The target was the bacterial transcriptional regulator GltC.

Target sequence: MDLRQLEYIVEIAEEKNITKAAKKLYITQSALNQTLLKLEKEIGEPLFERSKLNLYLTEIGKIYVEEAKKILEIKKKHMKKLMR

Starting antibody Fv, numbered sequentially along each chain: VH: DVQLQESGPSLVKPSQTLSLTCSVTGDSITRGDWSWIRKFPGNRLEYMGYVTNEGKTGYNPSLKSRISITRDTSKNQYYLDLNSVTTEDTATYYCANLNRGYWGQGTLVTVSA VL: DIVLTQSPATLSVTPGNSVSLSCRASQSVDQDLHWYQQKSHESPRLLIKYAFMRHSGIPSRFRGRGRGTRFRLSINSVETEDFGMYFCQQDLTLIDTFGGGTKLEIK

Folding the sequences together gives this model.
């Protein structure tokens, strides 16, 4: 599990748009999309459903994002303790 | 299992409207995007248009306002209307959900006098 | 409009041999390129999504590669059931486009 992957997926979910998420993450849309597709292949299930006009979380995607946010919050708290 | 089935006339006269129904079982047409595709003699595929999970539509410009896609969520069906047909509209018509890989069996529509 | 050009138009192969089918896009579609098989009198069957991801139930002898404008579908050790038409499709644009197809036939 790569913590950067978690950040990427959470950002896609928040922006509901891969291009906007990539801009905010300072990477290319193509790199972010490739990361998403690789992760979905590893899980064996899509995390997002790509509609013509919108991007939606699947049920698996909702679970993934909820757990990813918890993991990222734990990391943030540990880093604060270390920097004090 | 998800099944898609096209229904409608197999013969339509020039200048008339071609009307087809896609009946979907095993999934809701309010989930994902649903499309019409046709295959001409000679195996050329043409994407005709879509209706989204929210009911918004988009159409291939090549069909130039001749096309309309509608749906009835209570029947779990969506529809194709193609106006002012000519013999060049003779094709096998498919309904599909391309993202999930669902295709109907296809129905041959011949436009002939 | 993004034009997909498939080659060759027809590919004759003896069962057991391997083949590679080409799809070229007129402009980049990144990885929004998908592959279908259509046998005579059947509906298209989704093989590969996003250039490389086999759809559920697709045998491992089917493999996809590519990104941008050049894509290939490989079939290792072709079986008699594999003969038919193969199409690539892009959905980067709202209105999808399909390639002209490659006919895979017995040699």
């Amino acid at each position: 599990m790569d913590l950067r992957q978690l950040e990427y997926i959470v950002e896609i979910a928040e922006e509901k748009n891969i291009t906007k998420a990539a801009k905010k993450l300072y990477i290319t849309q193509s790199a972010l999309n490739q990361t998403l597709l690789k992760l979905e292949k590893e899980i064996g299930e899509p995390l997002f459903e790509r509609s013509k006009l919108n991007l939606y979380l699947t049920e698996i995607g909702k679970i993934y994002v909820e757990e990813a946010k918890k993991i990222l919050e734990i990391k943030k708290k540990h880093m604060k303790k270390l920097m004090r | 299992d998800v099944q898609l089935q096209e229904s409608g006339p197999s013969l339509v006269k020039p200048s008339q409207t071609l009307s087809l129904t896609c009946s979907v079982t095993g999934d809701s047409i309010t989930r994902g995007d649903w499309s019409w595709i046709r295959k001409f003699p000679g195996n050329r595929l043409e994407y005709m248009g879509y209706v989204t999970n929210e009911g918004k539509t988009g159409y291939n410009p090549s069909l130039k306002s001749r096309i309309s896609i509608t749906r009835d969520t209570s029947k779990n069906q969506y529809y194709l209307d193609l106006n002012s047909v000519t013999t060049e509209d003779t094709a096998t018509y498919y309904c599909a959900n391309l993202n999930r890989g669902y295709w109907g069996q296809g129905t041959l529509v011949t436009v002939s006098a | 409009d993004i034009v997909l050009t498939q080659s060759p138009a027809t590919l004759s192969v003896t069962p057991g041999n391997s083949v590679s089918l080409s799809c070229r896009a007129s402009q980049s579609v990144d990885q929004d390129l998908h592959w279908y098989q259509q046998k005579s009198h059947e509906s298209p069957r989704l093989l590969i999504k996003y250039a490389f991801m086999r759809h559920s139930g697709i045998p491992s002898r089917f493999r996809g590669r590519g990104r941008g404008t050049r894509f290939r579908l490989s079939i290792n050790s072709v079986e008699t059931e594999d003969f038919g038409m193969y199409f690539c499709q892009q959905d980067l644009t709202l209105i999808d486009t399909f390639g002209g197809g490659t006919k895979l036939e017995i040699k």

All structures and binding outcomes described here came from computation rather than experiment.

The first design made the light-chain swap p.Gln31Leu in CDR-L1, and predicted binding was improved. The glutamine had rested against the target's helical Leu37, whereas leucine lay against both Leu37 and Gln34. A nonpolar side chain probably suited this patch better than an amide, which is costly to bury without a hydrogen-bonding partner. This design became the baseline.

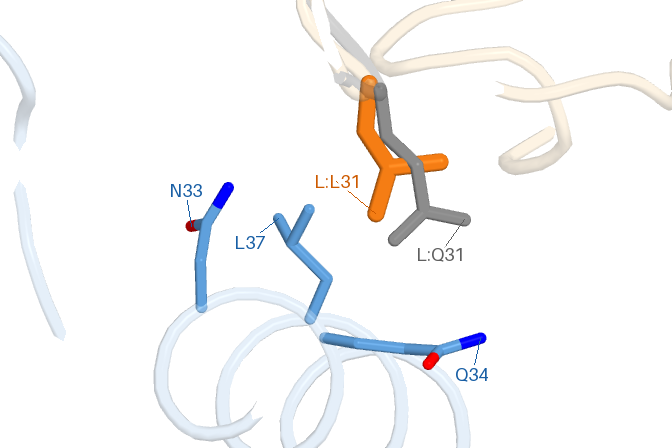
Light-chain p.Gln31Leu near target Asn33, Gln34 and Leu37, with the old side chain in gray, the new one in orange and target residues in blue. In every panel, a dashed line is a polar contact in that particular model; some don't hold up in repeat predictions, and the text doesn't count them.

With light-chain p.Asp30Glu, at the neighboring position, predicted affinity was lower. Aspartate had hydrogen-bonded to the target's Ser30 and Asn33, but glutamate only leaned against Gln29. Contacts shifted elsewhere too, with light-chain Leu31 leaving target Leu37 and heavy-chain Asn53 leaving target Tyr56. Since the charge was the same, the extra methylene probably carried the carboxylate past its partners. Asp30 was retained.

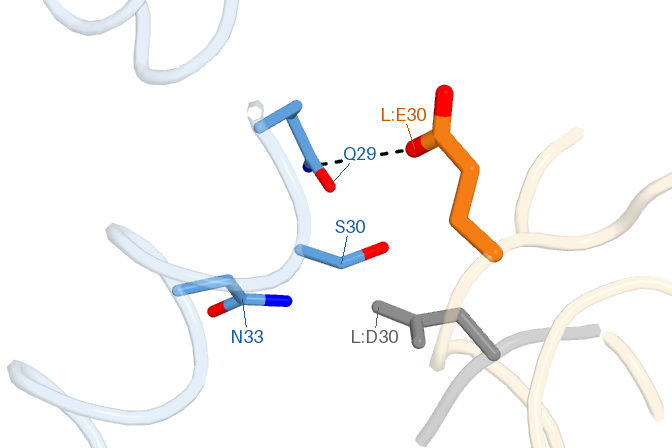
Light-chain p.Asp30Glu near target Gln29, Ser30 and Asn33.

Heavy-chain p.Arg31Leu, in CDR-H1, left predicted binding unchanged. Neither residue made lasting contact with the target, which may explain why trading a charge for a hydrocarbon mattered so little. Light-chain Phe52 lost touch with target Lys38 at no evident cost, and the baseline stood.

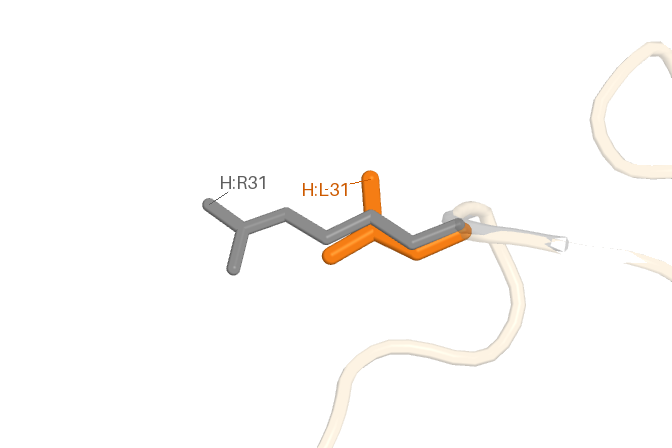
Heavy-chain p.Arg31Leu, with no target residue close enough to be drawn.

On the light-chain swap p.Phe52Leu, in CDR-L2, the modelled interface deteriorated sharply. The phenyl ring had covered Leu37, Lys38 and Lys41 on the target helix, and leucine held on to none of them. Light-chain Met53 also lost target Leu37, and the light-chain framework residue Arg67 lost its hydrogen bond to the backbone of target Ser30. Hydrophobicity alone was apparently insufficient, as a broad ring can span a leucine and the aliphatic stems of lysines in a way that a smaller side chain cannot. Phe52 stayed.

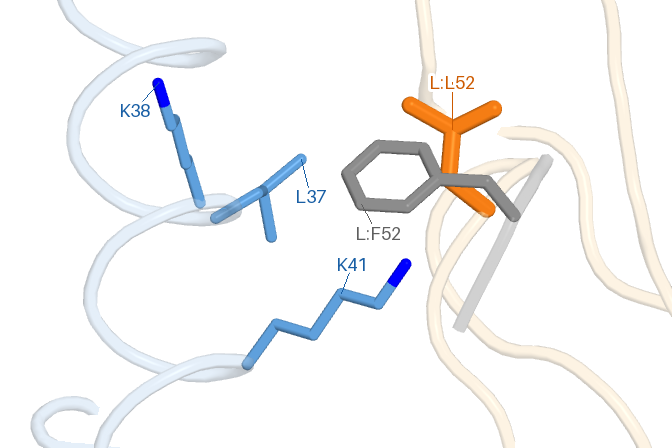
Light-chain p.Phe52Leu near target Leu37, Lys38 and Lys41.

A design combining heavy-chain p.Tyr50Trp / light-chain p.Leu92Arg ranked higher. In CDR-H2, tyrosine had lain against the target's loop residue Lys52, and the larger indole reached Leu53 as well, while light-chain Leu94 gave up its own contact with Leu53. In CDR-L3, Arg92 just grazed target Gln29, where leucine had made no lasting contact. Wider coverage of the loop was a plausible source of the gain, although this design could not separate the two swaps. Both entered the baseline.

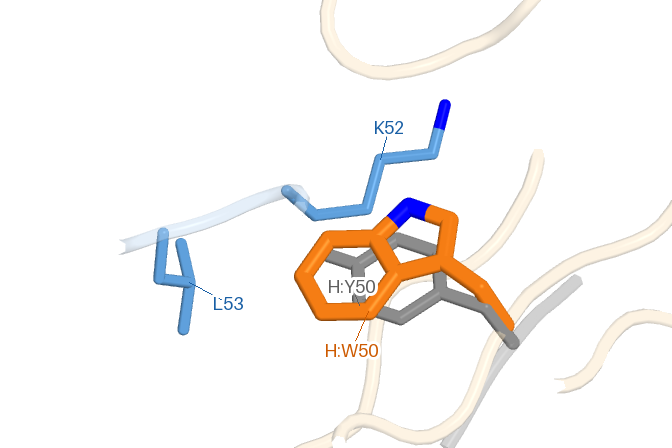
Heavy-chain p.Tyr50Trp near target Lys52 and Leu53.

After light-chain p.Leu31Ile / p.Leu94Met, predicted affinity was about the same. Isoleucine only brushed the target's Asn33, Gln34 and Leu37. Methionine, in CDR-L3, kept the backbone hydrogen bond to target Lys52 but lost the leucine's close fit against it. New backbone hydrogen bonds to target Lys41, Lys52 and Tyr56 may have offset the looser fit and the loss of hydrogen bonds from light-chain Asp30 and heavy-chain Glu54. Neither swap was adopted.

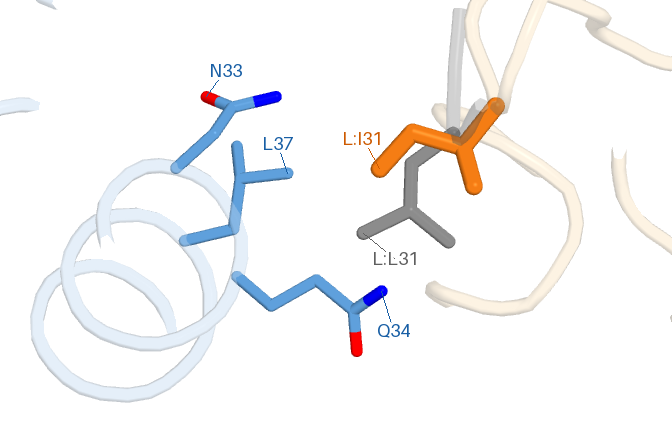
Light-chain p.Leu31Ile near target Asn33, Gln34 and Leu37.

The design carrying light-chain p.Tyr50Arg / p.Leu94Asn was expected to be a much weaker binder. In the baseline, Tyr50 of CDR-L2 lay against target Leu37 and Arg50, and Leu94 against target Lys52. The new complex could not be modelled with confidence, so its contacts were unknown. A positive charge beside the target's arginine may have been unfavorable, as may a polar replacement for leucine, but neither swap could be singled out. Both were discarded.

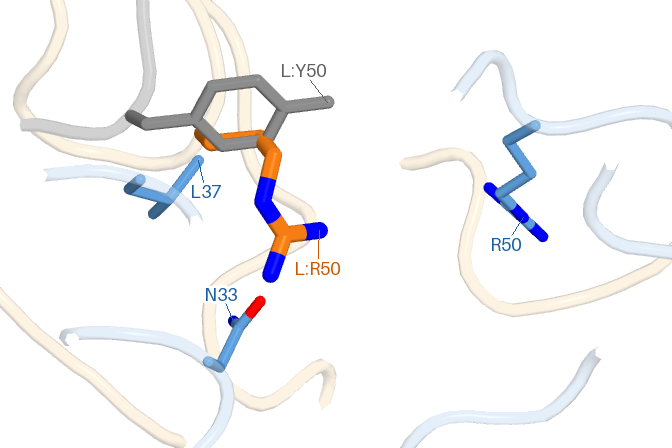
Light-chain p.Tyr50Arg near target Asn33, Leu37 and Arg50.

Predicted binding held level with heavy-chain p.Thr52His / p.Arg100Lys. In CDR-H2, histidine preserved the threonine's contact with target Leu53 and added a hydrogen bond to Asn54. In CDR-H3, lysine maintained the salt bridge to target Glu49, as another cation might be expected to do. However, heavy-chain Asp33 lost its hydrogen bond to target Ser51, and heavy-chain Asn53 and Glu54 lost contacts with target Tyr56. Gains and losses seemed to cancel, and the baseline was kept.

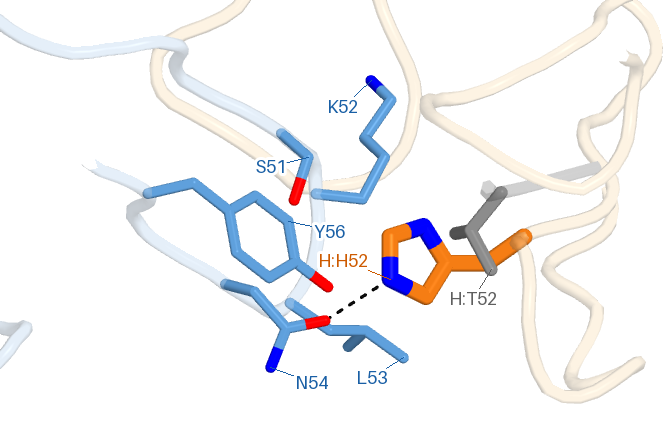
Heavy-chain p.Thr52His near target Ser51, Lys52, Leu53, Asn54 and Tyr56.

The modelled interface improved with light-chain p.Met53Ile, in CDR-L2. Both residues sat against the target's Leu37 and Lys41, so the contacts alone did not explain the gain. One possibility was that the branched, less flexible isoleucine fitted the same patch while giving up less freedom on binding. Ile53 was carried into the baseline.

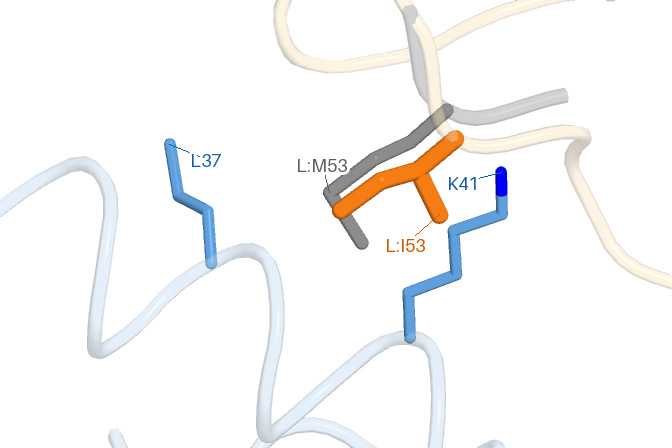
Light-chain p.Met53Ile near target Leu37 and Lys41.

Light-chain p.Arg92Tyr ranked level with that baseline. The arginine's glancing contact with target Gln29 disappeared, and tyrosine found no regular partner. The positive charge therefore seemed to contribute little at this edge of the interface, but with nothing gained, Arg92 remained.

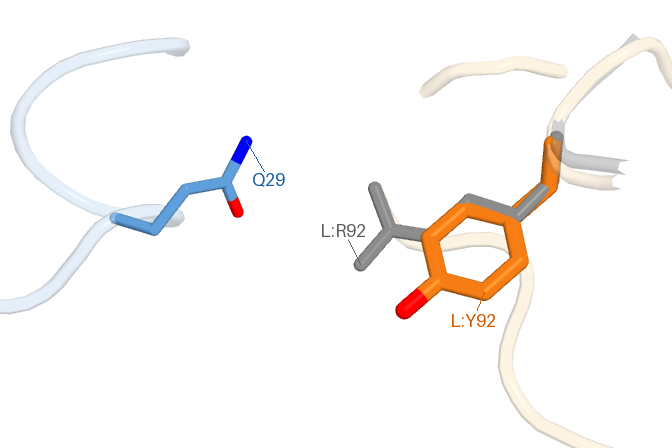
Light-chain p.Arg92Tyr near target Gln29.

For light-chain p.Tyr50His, predicted binding was essentially unchanged. Histidine lay against target Leu37 and Arg50, just as tyrosine had. This suggested that a flat ring was enough and that the phenolic hydroxyl was dispensable. Unlike the arginine tried earlier, histidine is also mostly uncharged at neutral pH. The baseline kept its tyrosine.

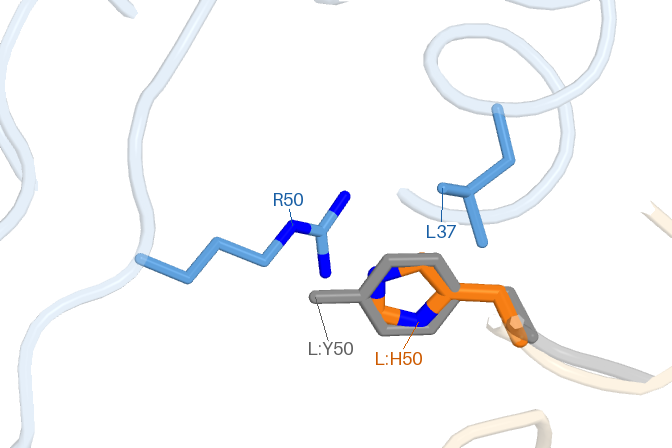
Light-chain p.Tyr50His near target Leu37 and Arg50.

Heavy-chain p.Trp50Leu greatly reduced predicted binding. Leucine still touched target Lys52 but no longer reached Leu53. Heavy-chain Asp33 fitted less closely against Lys52, light-chain Phe52 lost target Leu37, and new hydrogen bonds to target Lys52, Asn54 and Tyr56 did not compensate. The loop appeared to favor a large aromatic surface here, which was consistent with a role for tryptophan in the earlier paired gain. Trp50 was retained.

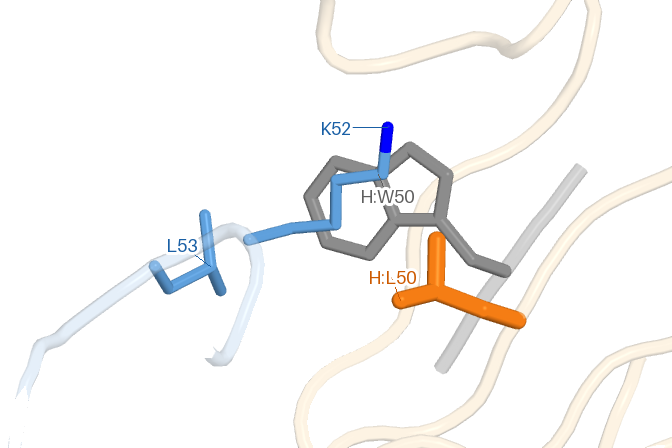
Heavy-chain p.Trp50Leu near target Lys52 and Leu53.

With light-chain p.Arg92Phe, the modelled interface neither improved nor deteriorated. Like tyrosine, phenylalanine gave up the faint contact with target Gln29 and formed no lasting one in its place. Charged and aromatic residues thus seemed interchangeable at this position, and the swap was not taken forward.

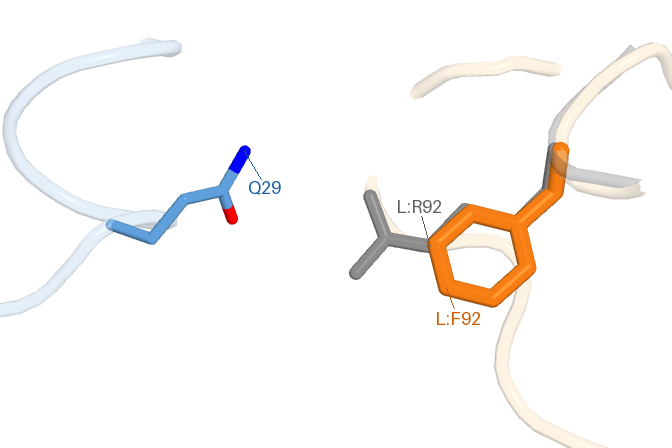
Light-chain p.Arg92Phe near target Gln29.

Predicted affinity was lower for heavy-chain p.Asp33His, in CDR-H1. Aspartate had hydrogen-bonded to the target's Ser51 and to the backbone of Lys52. Histidine still lay against both residues but formed neither bond, and a new salt bridge between heavy-chain Arg31 and target Glu49 did not make up the difference. The loop probably needed a compact, well-placed hydrogen-bond acceptor more than it needed bulk. Asp33 stayed.

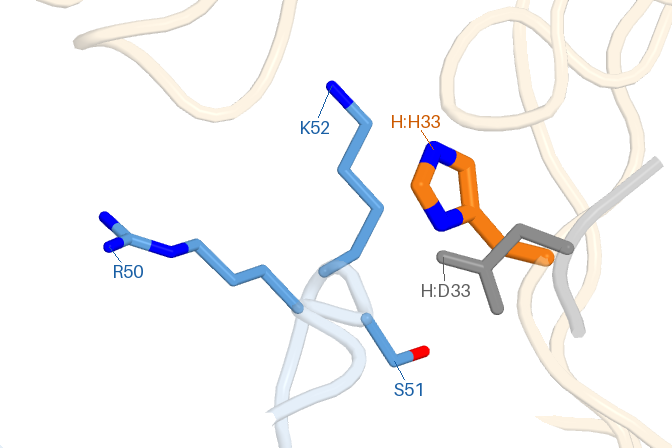
Heavy-chain p.Asp33His near target Arg50, Ser51 and Lys52.

The design with heavy-chain p.Thr52Leu ranked lower. Leucine kept the contact with target Leu53, but the neighboring contacts with target Ser51 and Tyr56 were lost, as they had been in the histidine design. Heavy-chain Arg31 gained a salt bridge to target Glu49, and light-chain Leu94 regained target Leu53, without restoring the rank. Larger residues may have crowded this site, and leucine lacked the hydrogen bond to target Asn54 that may have compensated in the case of histidine. Thr52 was kept.

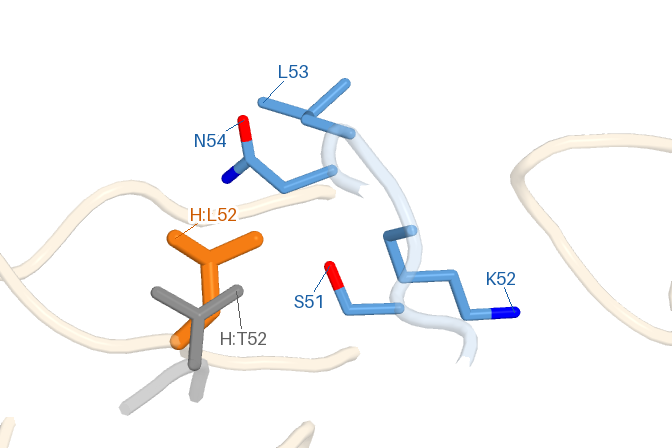
Heavy-chain p.Thr52Leu near target Ser51, Lys52, Leu53 and Asn54.

Light-chain p.Phe52Val / p.Asp96Thr gave a design expected to be a far weaker binder. Valine left the target's Leu37, Lys38 and Lys41 and merely skimmed Gln34. In CDR-L3, threonine replaced the aspartate's salt bridge to target Lys52 with only a faint contact. Heavy-chain Trp50 also lost target Leu53, and light-chain Leu31 lost target Leu37. The result echoed the earlier removal of the Phe52 ring, so the separate cost of losing the salt bridge remained unknown. Neither swap was kept.

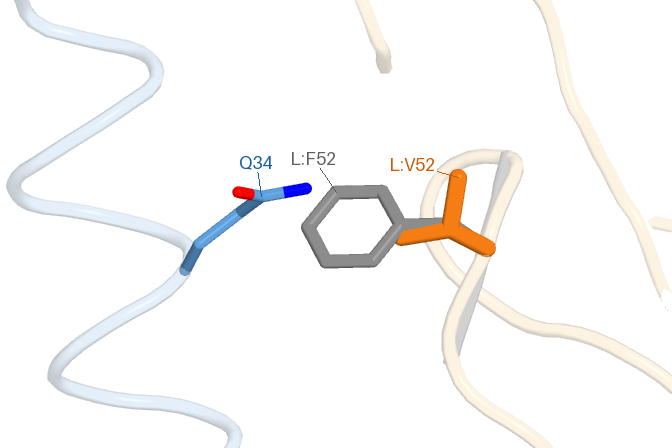
Light-chain p.Phe52Val near target Gln34, with the old binder laid onto the new pose.

Predicted binding was reduced by light-chain p.Asp30Gly. The hydrogen bond to target Ser30 gave way to a marginal contact, light-chain Phe52 shifted from target Lys41 toward Gln34, and light-chain Arg67 sat less closely against Gln34. Taken with the glutamate result, this suggested that aspartate had the right reach for the helix, with glutamate too long and glycine lacking a side chain altogether. The baseline stood.

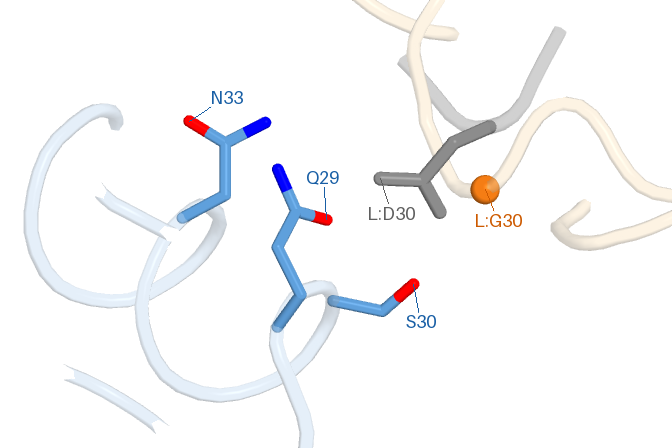
Light-chain p.Asp30Gly near target Gln29, Ser30 and Asn33.

With heavy-chain p.Arg100Val, the modelled interface deteriorated. The salt bridge to Glu49 on the target's strand was lost, and the short, nonpolar valine made no lasting contact instead. Because the lysine-containing design had kept both the bridge and its rank, a long, positively charged side chain seemed to be what mattered. Arg100 was retained.

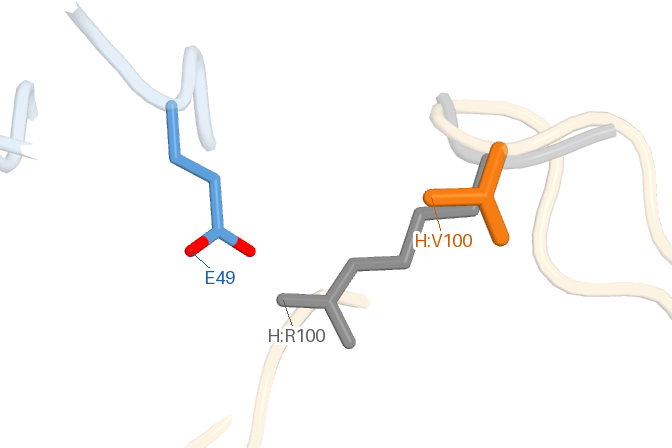
Heavy-chain p.Arg100Val near target Glu49.

The best design overall was the ninth, which combined heavy-chain p.Tyr50Trp with light-chain p.Gln31Leu / p.Met53Ile / p.Leu92Arg. It ranked far higher than the starting antibody, and its interface was modelled with confidence.

Final sequence: VH: DVQLQESGPSLVKPSQTLSLTCSVTGDSITRGDWSWIRKFPGNRLEYMGWVTNEGKTGYNPSLKSRISITRDTSKNQYYLDLNSVTTEDTATYYCANLNRGYWGQGTLVTVSA VL: DIVLTQSPATLSVTPGNSVSLSCRASQSVDLDLHWYQQKSHESPRLLIKYAFIRHSGIPSRFRGRGRGTRFRLSINSVETEDFGMYFCQQDRTLIDTFGGGTKLEIK

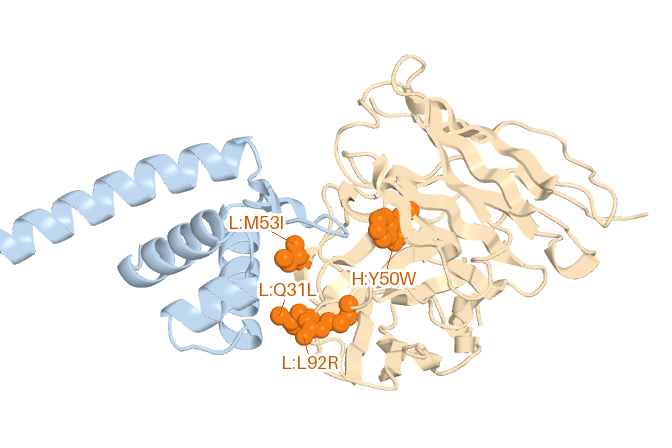
The whole final complex, with the target in pale blue, the binder in pale orange and the side chains that differ from the start as orange spheres.

Against the target's helical patch around Leu37 and Lys41, the predictions favored rings and nonpolar side chains from the light chain: phenylalanine at 52, isoleucine at 53, leucine at 31, and tyrosine or histidine at 50. Nearby, they favored aspartate at light-chain 30 facing target Ser30. Light-chain Arg67 also hydrogen-bonded to target Ser30 and Gln34, although it was never varied.

At the target's loop from Ser51 to Asn54 and its flanking strands, the predictions favored tryptophan at heavy-chain 50 to cover Lys52 and Leu53, aspartate at heavy-chain 33 for hydrogen bonds, and a cation at heavy-chain 100 opposite Glu49. Threonine suited heavy-chain 52, where histidine was tolerated in a paired swap. Light-chain Leu94 and Asp96 also engaged target Lys52, but were never changed alone. Heavy-chain 31 and light-chain 92 accepted the swaps tried with little predicted effect.

The changes to avoid, according to the predictions, were chiefly smaller aliphatic residues in place of the rings at light-chain 52 and heavy-chain 50, and the pairing of arginine at light-chain 50 with asparagine at light-chain 94. Replacing the aspartate at light-chain 30 or heavy-chain 33, placing leucine at heavy-chain 52, or removing the charge at heavy-chain 100 also lowered predicted binding.